# Side-chain swaps in a minibinder against a CYTH domain-containing protein

The target is a CYTH domain-containing protein from unclassified Acidobacteriota.

Target sequence: MLKTGLRRILKRAHGRSNGRNVEIKARARNFEKQMQQAERLAGASARHLEQEDTFFNVPVGRLKLRKFEDGSAELIQYSRHDSPGPTESEYTVLRIQDAERLRQVLAKALGIRAVVRKRRAVYFAGQTRIHLDRVEGLGAFIELEVVLDSDQDIRHGAAVVEDLMLKLEIEKEDLVPAAYVDLLI

Starting binder sequence: GLLELYKKIDYLYRNGGDREELKALIFQLLAEYPQFYAMDPELGHGGPLTSEAIEEFVDELMNDPQLQREFMEDARDFVRYMVFGEPPSSQ

A model of the two together, with the target as the first chain:
């Protein structure tokens, strides 16, 4: 889609981004309606992803290998406070060329904690990334991830999340404080 | 909305208009419409950029006429997709 020169510069911009995120996860009480609401907020169709996340046993935070339907893969390390409300998160992402070999190495070294498979629709509304997920064995979920500018704090992110929760009909009772992998166990 | 924003950008670009105004409008497009760059599969799982990252991108863009031409072509395709439902013209 984008010309080569623009893509190159935008890759640098993404790689340099040291942004902080404020996030929530919720059960999607009315998944199809909420997807339509997200599409209206975004003013565009979703990007659709099929993801298989293999989580490994690690002493600190979470480590997962994410494989996509097109064969691409990412190794993702992150930590997140388990809270039903808006929380800050940080991610480190590494693109992987030989996902299956890496999976085998890490499985032998660390052991596999769980595998989470999902179908994800991604929408963008301003500084917010909205996920509509159908998660194998767990059901339907909606996530909000607000990217904070350097002069914004968690209160700003929380206010953005609360506004979007109203617009997407997400109730506080729907909020889930745990990662998908924790819900499987 | 997006069409009006694009028309202003296109007019200033084609007619050699005020460079600071052009820069501000391009910044606005990227800030308000992350779909412009976040849907490119080669950019991976990219989300919205911070305002600082957008500013750095726009600064580099304004100093490189070739990048400006690429931007205008891609912005046109983006508007046709977002406003008129047309597939990108990369074919």
């Amino acid at each position: 889609m984008l010309k080569t020169g623009l893509r190159r510069i935008l890759k640098r911009a993404h790689g340099r981004s040291n942004g902080r995120n404020v996030e929530i996860k919720a059960r999607a009480r009315n998944f199809e309606k909420q997807m339509q609401q997200a599409e209206r907020l975004a003013g565009a169709s979703a990007r659709h992803l099929e993801q298989e996340d293999t989580f490994f046993n690690v002493p600190v935070g979470r480590l997962k290998l994410r494989k996509f339907e097109d064969g691409s893969a990412e190794l993702i390390q992150y930590s997140r406070h388990d809270s039903p409300g808006p929380t800050e998160s940080e991610y480190t992402v590494l693109r992987i060329q030989d996902a299956e070999r890496l999976r085998q190495v890490l499985a032998k070294a660390l052991g596999i904690r769980a595998v989470v498979r999902k179908r994800r629709a991604v929408y963008f509304a301003g500084q917010t990334r909205i996920h509509l997920d159908r998660v194998e064995g767990l059901g339907a979920f909606i996530e909000l991830e607000v990217v904070l500018d350097s002069d914004q704090d968690i209160r700003h992110g929380a206010a953005v999340v609360e506004d979007l929760m109203l617009k997407l009909e997400i109730e506080k009772e729907d909020l889930v404080p745990a990662a998908y992998v924790d819900l499987l166990i | 909305g997006l069409l009006e924003l694009y028309k202003k950008i296109d007019y200033l670009y084609r007619n050699g208009g005020d460079r600071e105004e052009l820069k501000a409008l391009i910044f606005q497009l990227l800030a308000e419409y992350p779909q412009f760059y976040a849907m490119d599969p080669e950019l991976g799982h990219g989300g919205p950029l911070t305002s600082e990252a957008i500013e750095e991108f726009v600064d580099e863009l304004m100093n490189d006429p070739q990048l400006q031409r690429e931007f205008m072509e891609d912005a046109r395709d983006f508007v046709r997709y977002m406003v008129f439902g047309e597939p990108p013209s990369s074919q």

All structures and binding effects described here are computed predictions, not laboratory measurements.

## Round 1: P34Q

Pro34, in the binder's third helix, rests against target Phe124. What happens when it becomes glutamine?

Result: The swap is expected to hurt badly, and the starting design remains the parent sequence. The variant cannot be placed reliably on the target. Proline may supply both a compact surface for the aromatic ring and a useful backbone constraint.

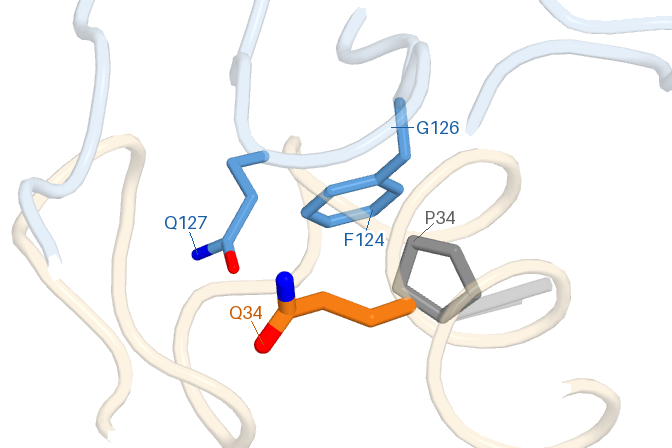
P34Q overlaid on the earlier pose near target Phe124, Gly126 and Gln127, with the old side chain gray, the new one orange and target residues blue. These views use one predicted model apiece and draw its polar contacts as dashes; the text follows the consensus of the predictions, so the two can differ.

## Round 2: A31K

Ala31, in the binder's second helix, only grazes target Gly126. How does lysine fare here?

Result: It outperforms alanine in silico, and A31K joins the parent sequence. Lys31 lies against target Gln127, hydrogen-bonds to it and forms a salt bridge with target Asp149. Binder His45 gains a hydrogen bond to target Ser72, as does the binder's Gly47 backbone to target Arg129, although binder Glu52 now sits near the like-charged Asp149. The benefit may come from a side chain long enough to reach this target loop.

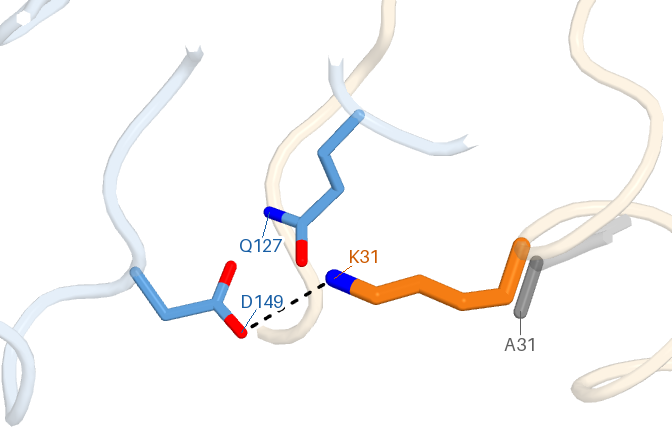
A31K beside target Gln127 and Asp149.

## Round 3: H45I and P48S

In the binder's central loop, His45 hydrogen-bonds to target Arg47 and Ser72, leans on Arg47 and Phe68, and bonds through its backbone to Arg129. Binder Pro48 meets target Phe124, Gln127 and Val147. What if they become isoleucine and serine?

Result: The pair underperforms severely in silico and is dropped. No dependable bound arrangement emerges. Losing histidine's polar ring or proline's rigidity could unsettle the loop, but their effects cannot be separated here.

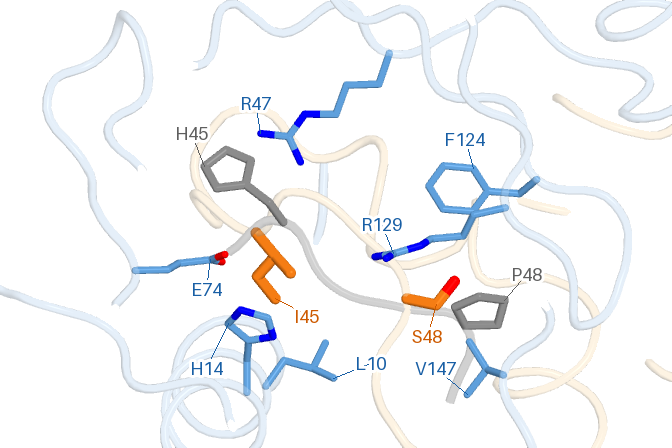
H45I and P48S with target Leu10, His14, Arg47, Glu74, Phe124, Arg129 and Val147.

## Round 4: K31Y

Binder Lys31 touches and hydrogen-bonds to target Gln127 while pairing with Asp149. What does tyrosine do in its place?

Result: The two perform about equally in silico, so the parent sequence keeps lysine. Tyr31 still lies against target Gln127, without the hydrogen bond or salt bridge. This suggests that reaching Gln127 matters more than carrying a positive charge.

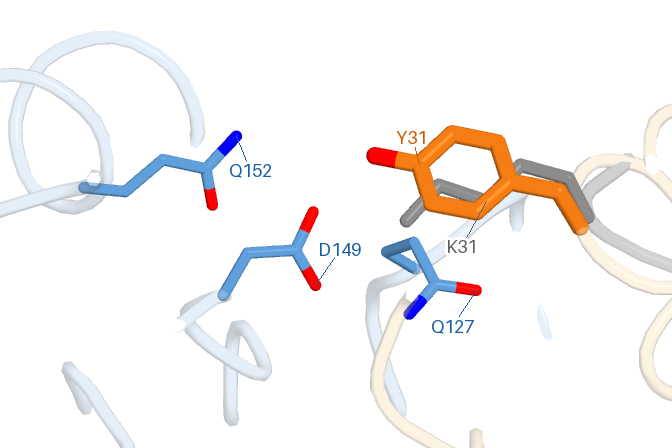
K31Y near target Gln127, Asp149 and Gln152.

## Round 5: H45K

Binder His45 engages target Arg47, Ser72 and Phe68, with its backbone bonded to Arg129. How does lysine compare?

Result: This swap is expected to hurt and is not kept. Lys45 retains only the backbone bond. Binder Lys31 also stops packing against target Gln127, and binder Gly47 loses its bond to target Arg129. A flexible, positive chain is probably a poor substitute for a compact ring near arginines.

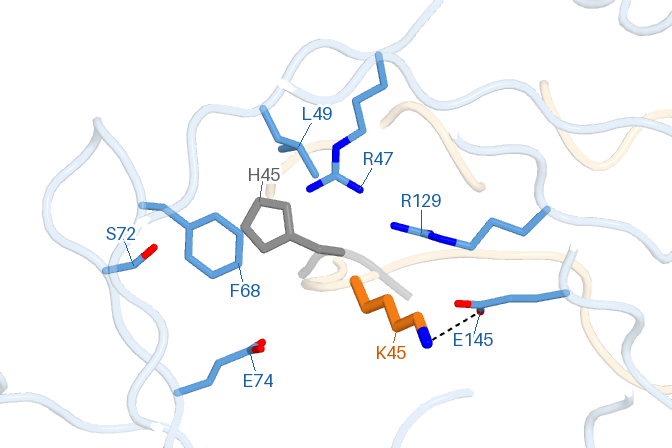
H45K among target Arg47, Phe68, Ser72, Glu74 and Arg129.

## Round 6: H45D and L49M

On the binder loop, His45 contacts target Arg47, Phe68, Ser72 and Arg129, while binder Leu49 rests on target Ala13 and His14. What follows from aspartate and methionine, respectively?

Result: The variant underperforms the parent sequence in silico and is set aside. Asp45 keeps the backbone bond and forms salt bridges with target Arg66 and Arg129, but approaches the target's negative Glu74. Met49 shifts to target Leu10. Binder Glu42 gains a salt bridge to target Lys11, while binder Lys31 and Tyr37 lose their packing against target Gln127 and His14. The new charge pairs apparently do not repay the lost fit, though neither swap is tested alone.

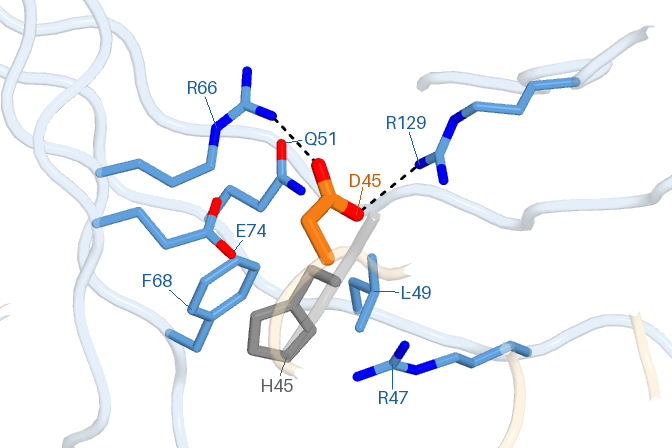
H45D with target Arg47, Arg66, Phe68, Glu74 and Arg129.

## Round 7: Q35M

Gln35, in the binder's third helix, hydrogen-bonds to the backbone of target Ala42 and Phe124 and lies against the latter. What changes with methionine?

Result: It is expected to make little difference, and glutamine stays. Met35 touches target Phe124 and Arg47, bonding to Arg47 through its backbone, and binder Met39 settles against target Leu49, Val122 and Phe124. Hydrogen bonds disappear between binder Asp40 and target Leu2, and from binder Gly44 and His45 to target Arg47. Added nonpolar contact may offset the polar losses.

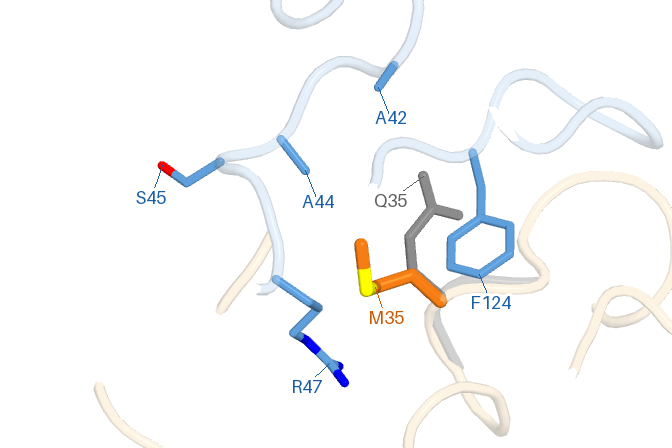
Q35M near target Ala42, Ala44, Ser45, Arg47 and Phe124.

## Round 8: F57K and E73D

Phe57, in the binder's fourth helix, covers target Leu6, Ile9 and Leu10. Glu73, in its fifth, forms a salt bridge with target Lys3. How do lysine at 57 and aspartate at 73 perform?

Result: Together they are expected to hurt, and neither is carried forward. Lys57 contacts target Ile9, Leu10 and Ala13 and bonds to the Ile9 backbone, but lies near the positive Arg12. Asp73 scarcely reaches target Lys3. Binder Phe36 gains packing with target Leu6 as binder Glu70 loses it, and binder Tyr37 leaves target Leu10. Charge on a greasy patch, the lost salt bridge, or both could be responsible.

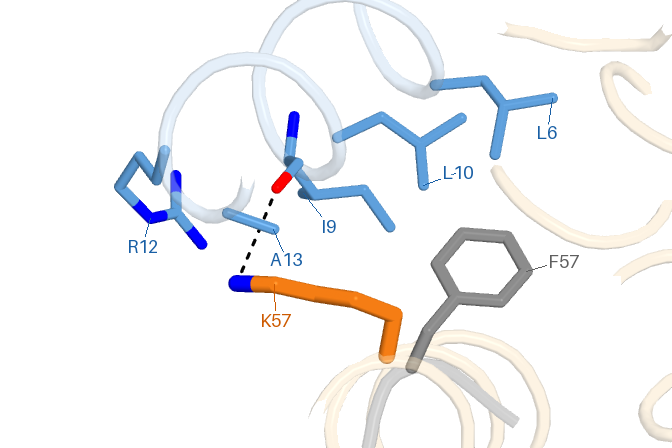
F57K beside target Leu6, Ile9, Leu10, Arg12 and Ala13.

## Round 9: P34T and E73D

Binder Pro34 sits against target Phe124, and binder Glu73 pairs with target Lys3. What if they become threonine and aspartate?

Result: In silico, the combination underperforms by a wide margin and is discarded. Its position on the target is uncertain. The resemblance to P34Q points toward the loss of proline, although E73D may contribute.

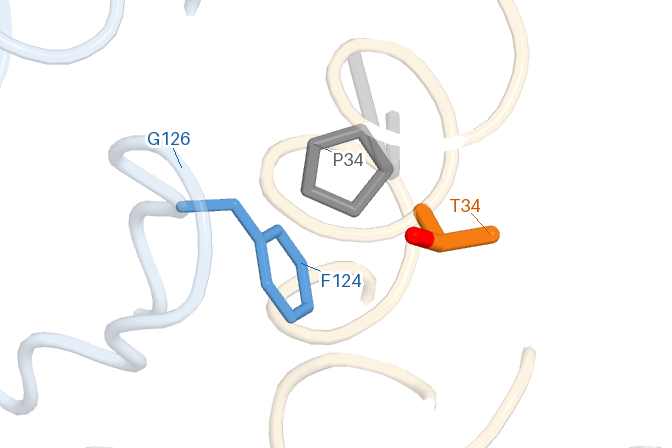
P34T overlaid on the earlier pose, with target Phe124 and Gly126.

## Round 10: F36V

Phe36, in the binder's third helix, touches target Leu2. What is the effect of valine?

Result: Valine underperforms in silico, so phenylalanine remains. Val36 hardly reaches target Leu2. Binder Glu70 loses its hydrogen bonds to the backbone of target Gly5 and Leu6, and binder Gly47 its bond to target Arg129. The larger ring may help seat the target's N-terminal segment.

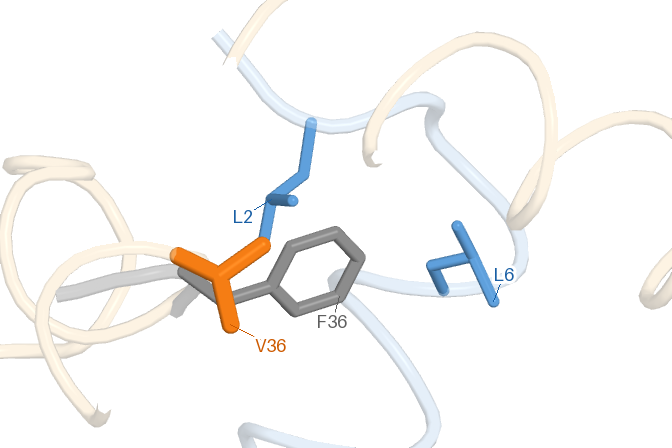
F36V with target Leu2 and Leu6.

## Round 11: T50P

Thr50, just before the binder's fourth helix, makes only glancing contact with target Val147, Leu148 and Asp149. How does proline compare?

Result: The swap is expected to help, and the parent sequence now carries A31K and T50P. Pro50 fits against target Val147. Its small nonpolar ring suits valine and may also steady the end of the binder loop.

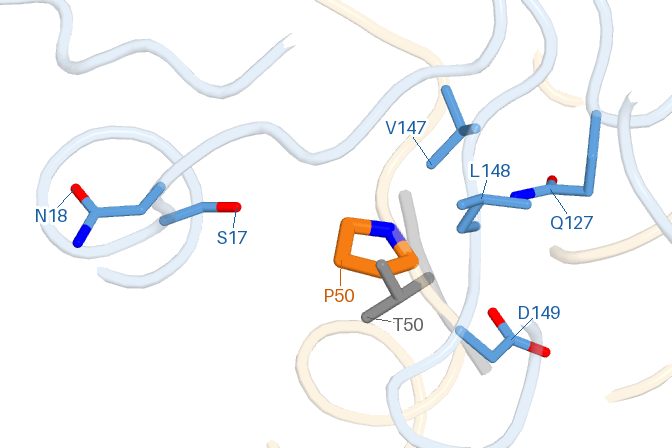
T50P near target Gln127, Val147, Leu148 and Asp149.

## Round 12: L43V

Leu43, in the binder loop, lies along target Arg7, Leu10 and Lys11. What happens with valine?

Result: Performance in silico is about level, and leucine is retained. Val43 keeps target Arg7 and Leu10 and trades Lys11 for His14. Its backbone bonds to target Arg95, replacing a bond from binder Glu42. A smaller hydrophobic group seems sufficient against this target helix.

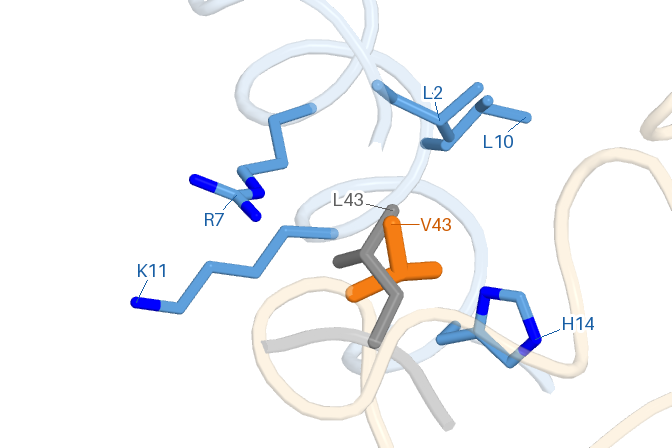
L43V among target Leu2, Arg7, Leu10, Lys11 and His14.

## Round 13: P48A and P50R

Binder Pro48 contacts target Phe124, Gln127 and Val147, the last of which also meets binder Pro50. What do alanine at 48 and arginine at 50 bring?

Result: They are expected to hurt, leaving the parent sequence unchanged. Ala48 touches only target Gln127, Arg50 moves to target Leu148, and binder Gly47 loses its bond to target Arg129. Uncovering Val147 and loosening the loop are plausible causes, with each swap's share unknown.

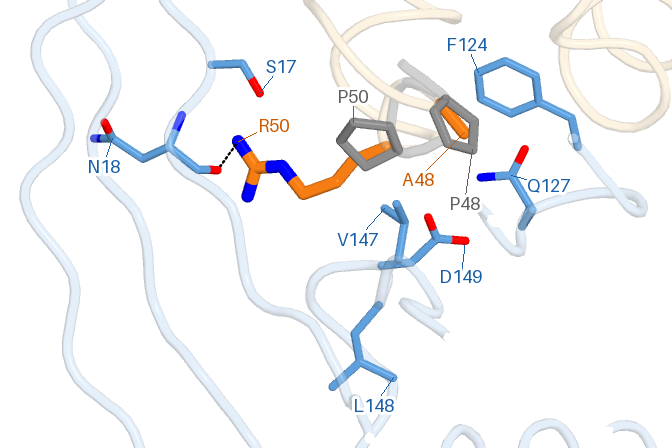
P48A and P50R with target Phe124, Gln127, Val147, Leu148 and Asp149.

## Round 14: P50Y

Binder Pro50 rests on target Val147. How does tyrosine fare at this position?

Result: It underperforms heavily in silico, and proline stays. Tyr50 merely brushes the surrounding target residues. Binder Glu52 loses its packing against target Ser150, while binder Pro48 gains contact with target Arg129. The site seems to suit a compact residue, with no snug place for a large ring.

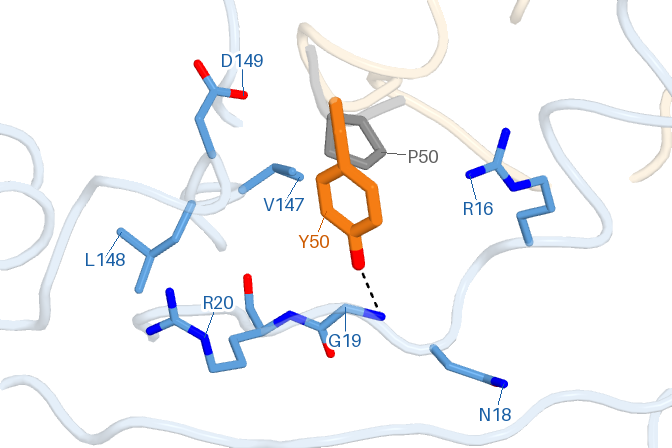
P50Y near target Arg16, Asn18, Val147, Leu148 and Asp149.

## Round 15: K31Q and P41Y

Binder Lys31 meets target Gln127 and Asp149, and Pro41 in the binder loop touches target Met1. What if they become glutamine and tyrosine?

Result: The pair is expected to hurt greatly and is not adopted. Gln31 makes no lasting target contact, and Tyr41 only skims target Arg47 and Asp70. Binder Gln35 loses its bond to the backbone of target Phe124, though binder Pro48 picks up target Thr128. Lost contact at 31 or a reshaped loop at 41 could each account for the drop.

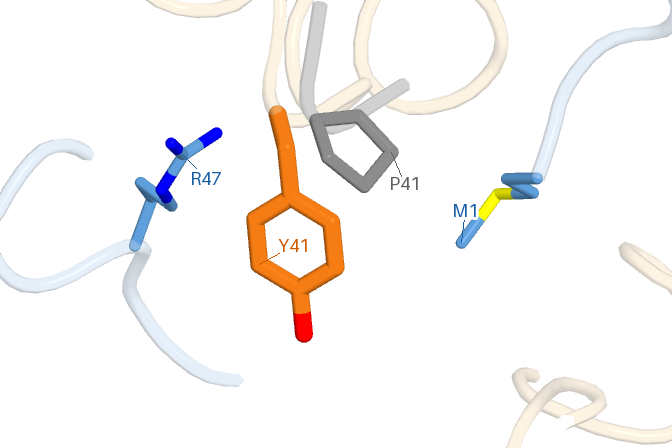
P41Y with target Met1 and Arg47.

## Round 16: L43F

Binder Leu43 contacts target Arg7, Leu10 and Lys11. What does phenylalanine do here?

Result: It is expected neither to help nor to hurt appreciably, so the parent sequence keeps leucine. Phe43 lies against target Leu10 and His14 and takes over binder Glu42's backbone bond to target Arg95. Binder Asp40 gains contact with target Met1. As with valine, maintaining nonpolar contact with Leu10 may be what counts.

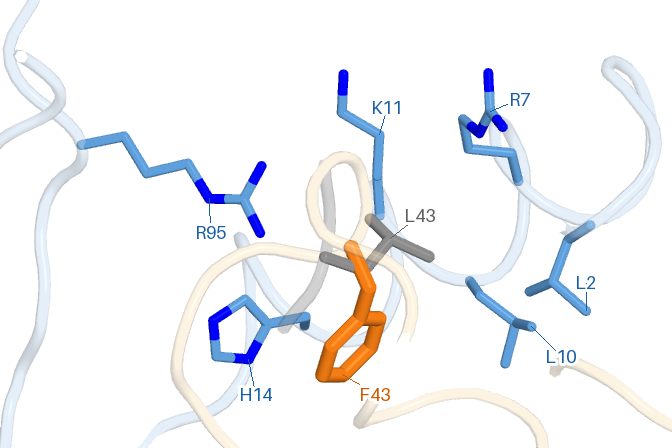
L43F among target Leu2, Arg7, Leu10, Lys11, His14 and Arg95.

## Round 17: F57V and L61I

In the binder's fourth helix, Phe57 covers target Leu6, Ile9 and Leu10, while binder Leu61, one turn along, only grazes Leu6. How do valine at 57 and isoleucine at 61 compare?

Result: The pair outperforms the parent sequence in silico, and both swaps are carried forward. Val57 keeps target Ile9 and Leu10, while Ile61 and binder Phe36 now meet target Leu6. Binder Glu70 shifts its packing from target Leu6 to Gly5. Sharing this hydrophobic patch among several side chains may give a closer fit, but neither swap can be credited alone.

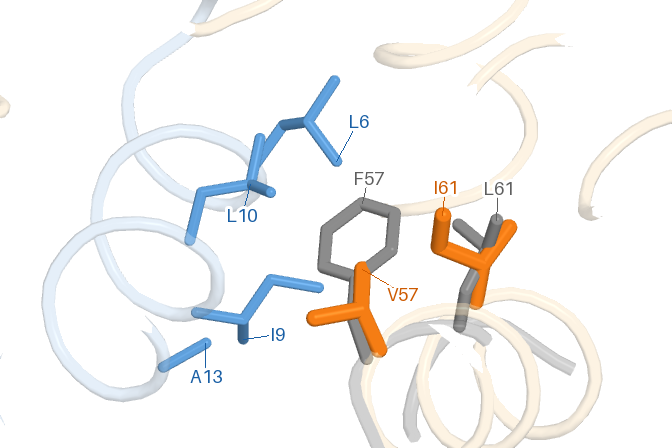
F57V and L61I beside target Leu6, Ile9, Leu10 and Ala13.

## Round 18: L43G

Binder Leu43 still lies against target Arg7, Leu10 and Lys11. What happens with glycine?

Result: The swap is expected to hurt severely and is rejected. Gly43 has only a faint contact with target Glu74. Binder Asp40 and Gly47 lose their hydrogen bonds to target Leu2 and Arg129, respectively. Since valine and phenylalanine are tolerated, the loop probably needs some hydrophobic anchor here, and glycine's flexibility may compound its absence.

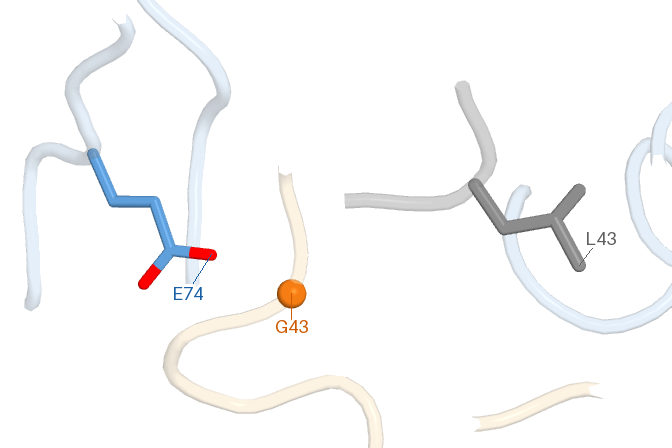
L43G with target Glu74, the earlier binder overlaid on the new pose.

## The best design and what this target favors

The best design combines A31K, T50P, F57V and L61I. It far outperforms the starting design in silico, and its interface is predicted with confidence.

Final binder sequence: GLLELYKKIDYLYRNGGDREELKALIFQLLKEYPQFYAMDPELGHGGPLPSEAIEEVVDEIMNDPQLQREFMEDARDFVRYMVFGEPPSSQ

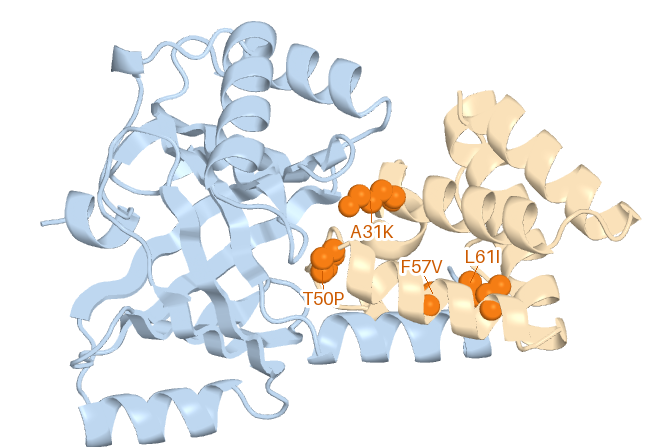
The whole final complex, with the target pale blue, the binder pale orange and side chains that differ from the start shown as orange spheres.

The predictions favor hydrophobic cover for the target's N-terminal Leu2, Leu6, Ile9 and Leu10. On the binder, that means phenylalanine over valine at 36, the Val57 and Ile61 pair, and a nonpolar side chain at 43, where leucine, valine and phenylalanine perform alike. Binder Asp40, Glu60, Glu73 and Asp74 border this patch with modelled salt bridges to target Arg7, Arg12 and Lys3, though none is tested alone.

Around target Phe124, Gln127 and Val147, the predictions favor compact, rigid prolines at binder positions 34 and 50, and probably at 48, which changes only in paired swaps. Binder position 31 does best with a side chain that reaches target Gln127, whether lysine or tyrosine, and position 35 accepts glutamine or methionine. Histidine is preferred at 45, where it both packs and hydrogen-bonds.

The predictions argue against replacing Pro34, stripping the side chain from 43, or placing lysine at 45 or a bulky residue at 50. Less directly, they also disfavor a positive charge at 57, facing the target's hydrophobic helix surface.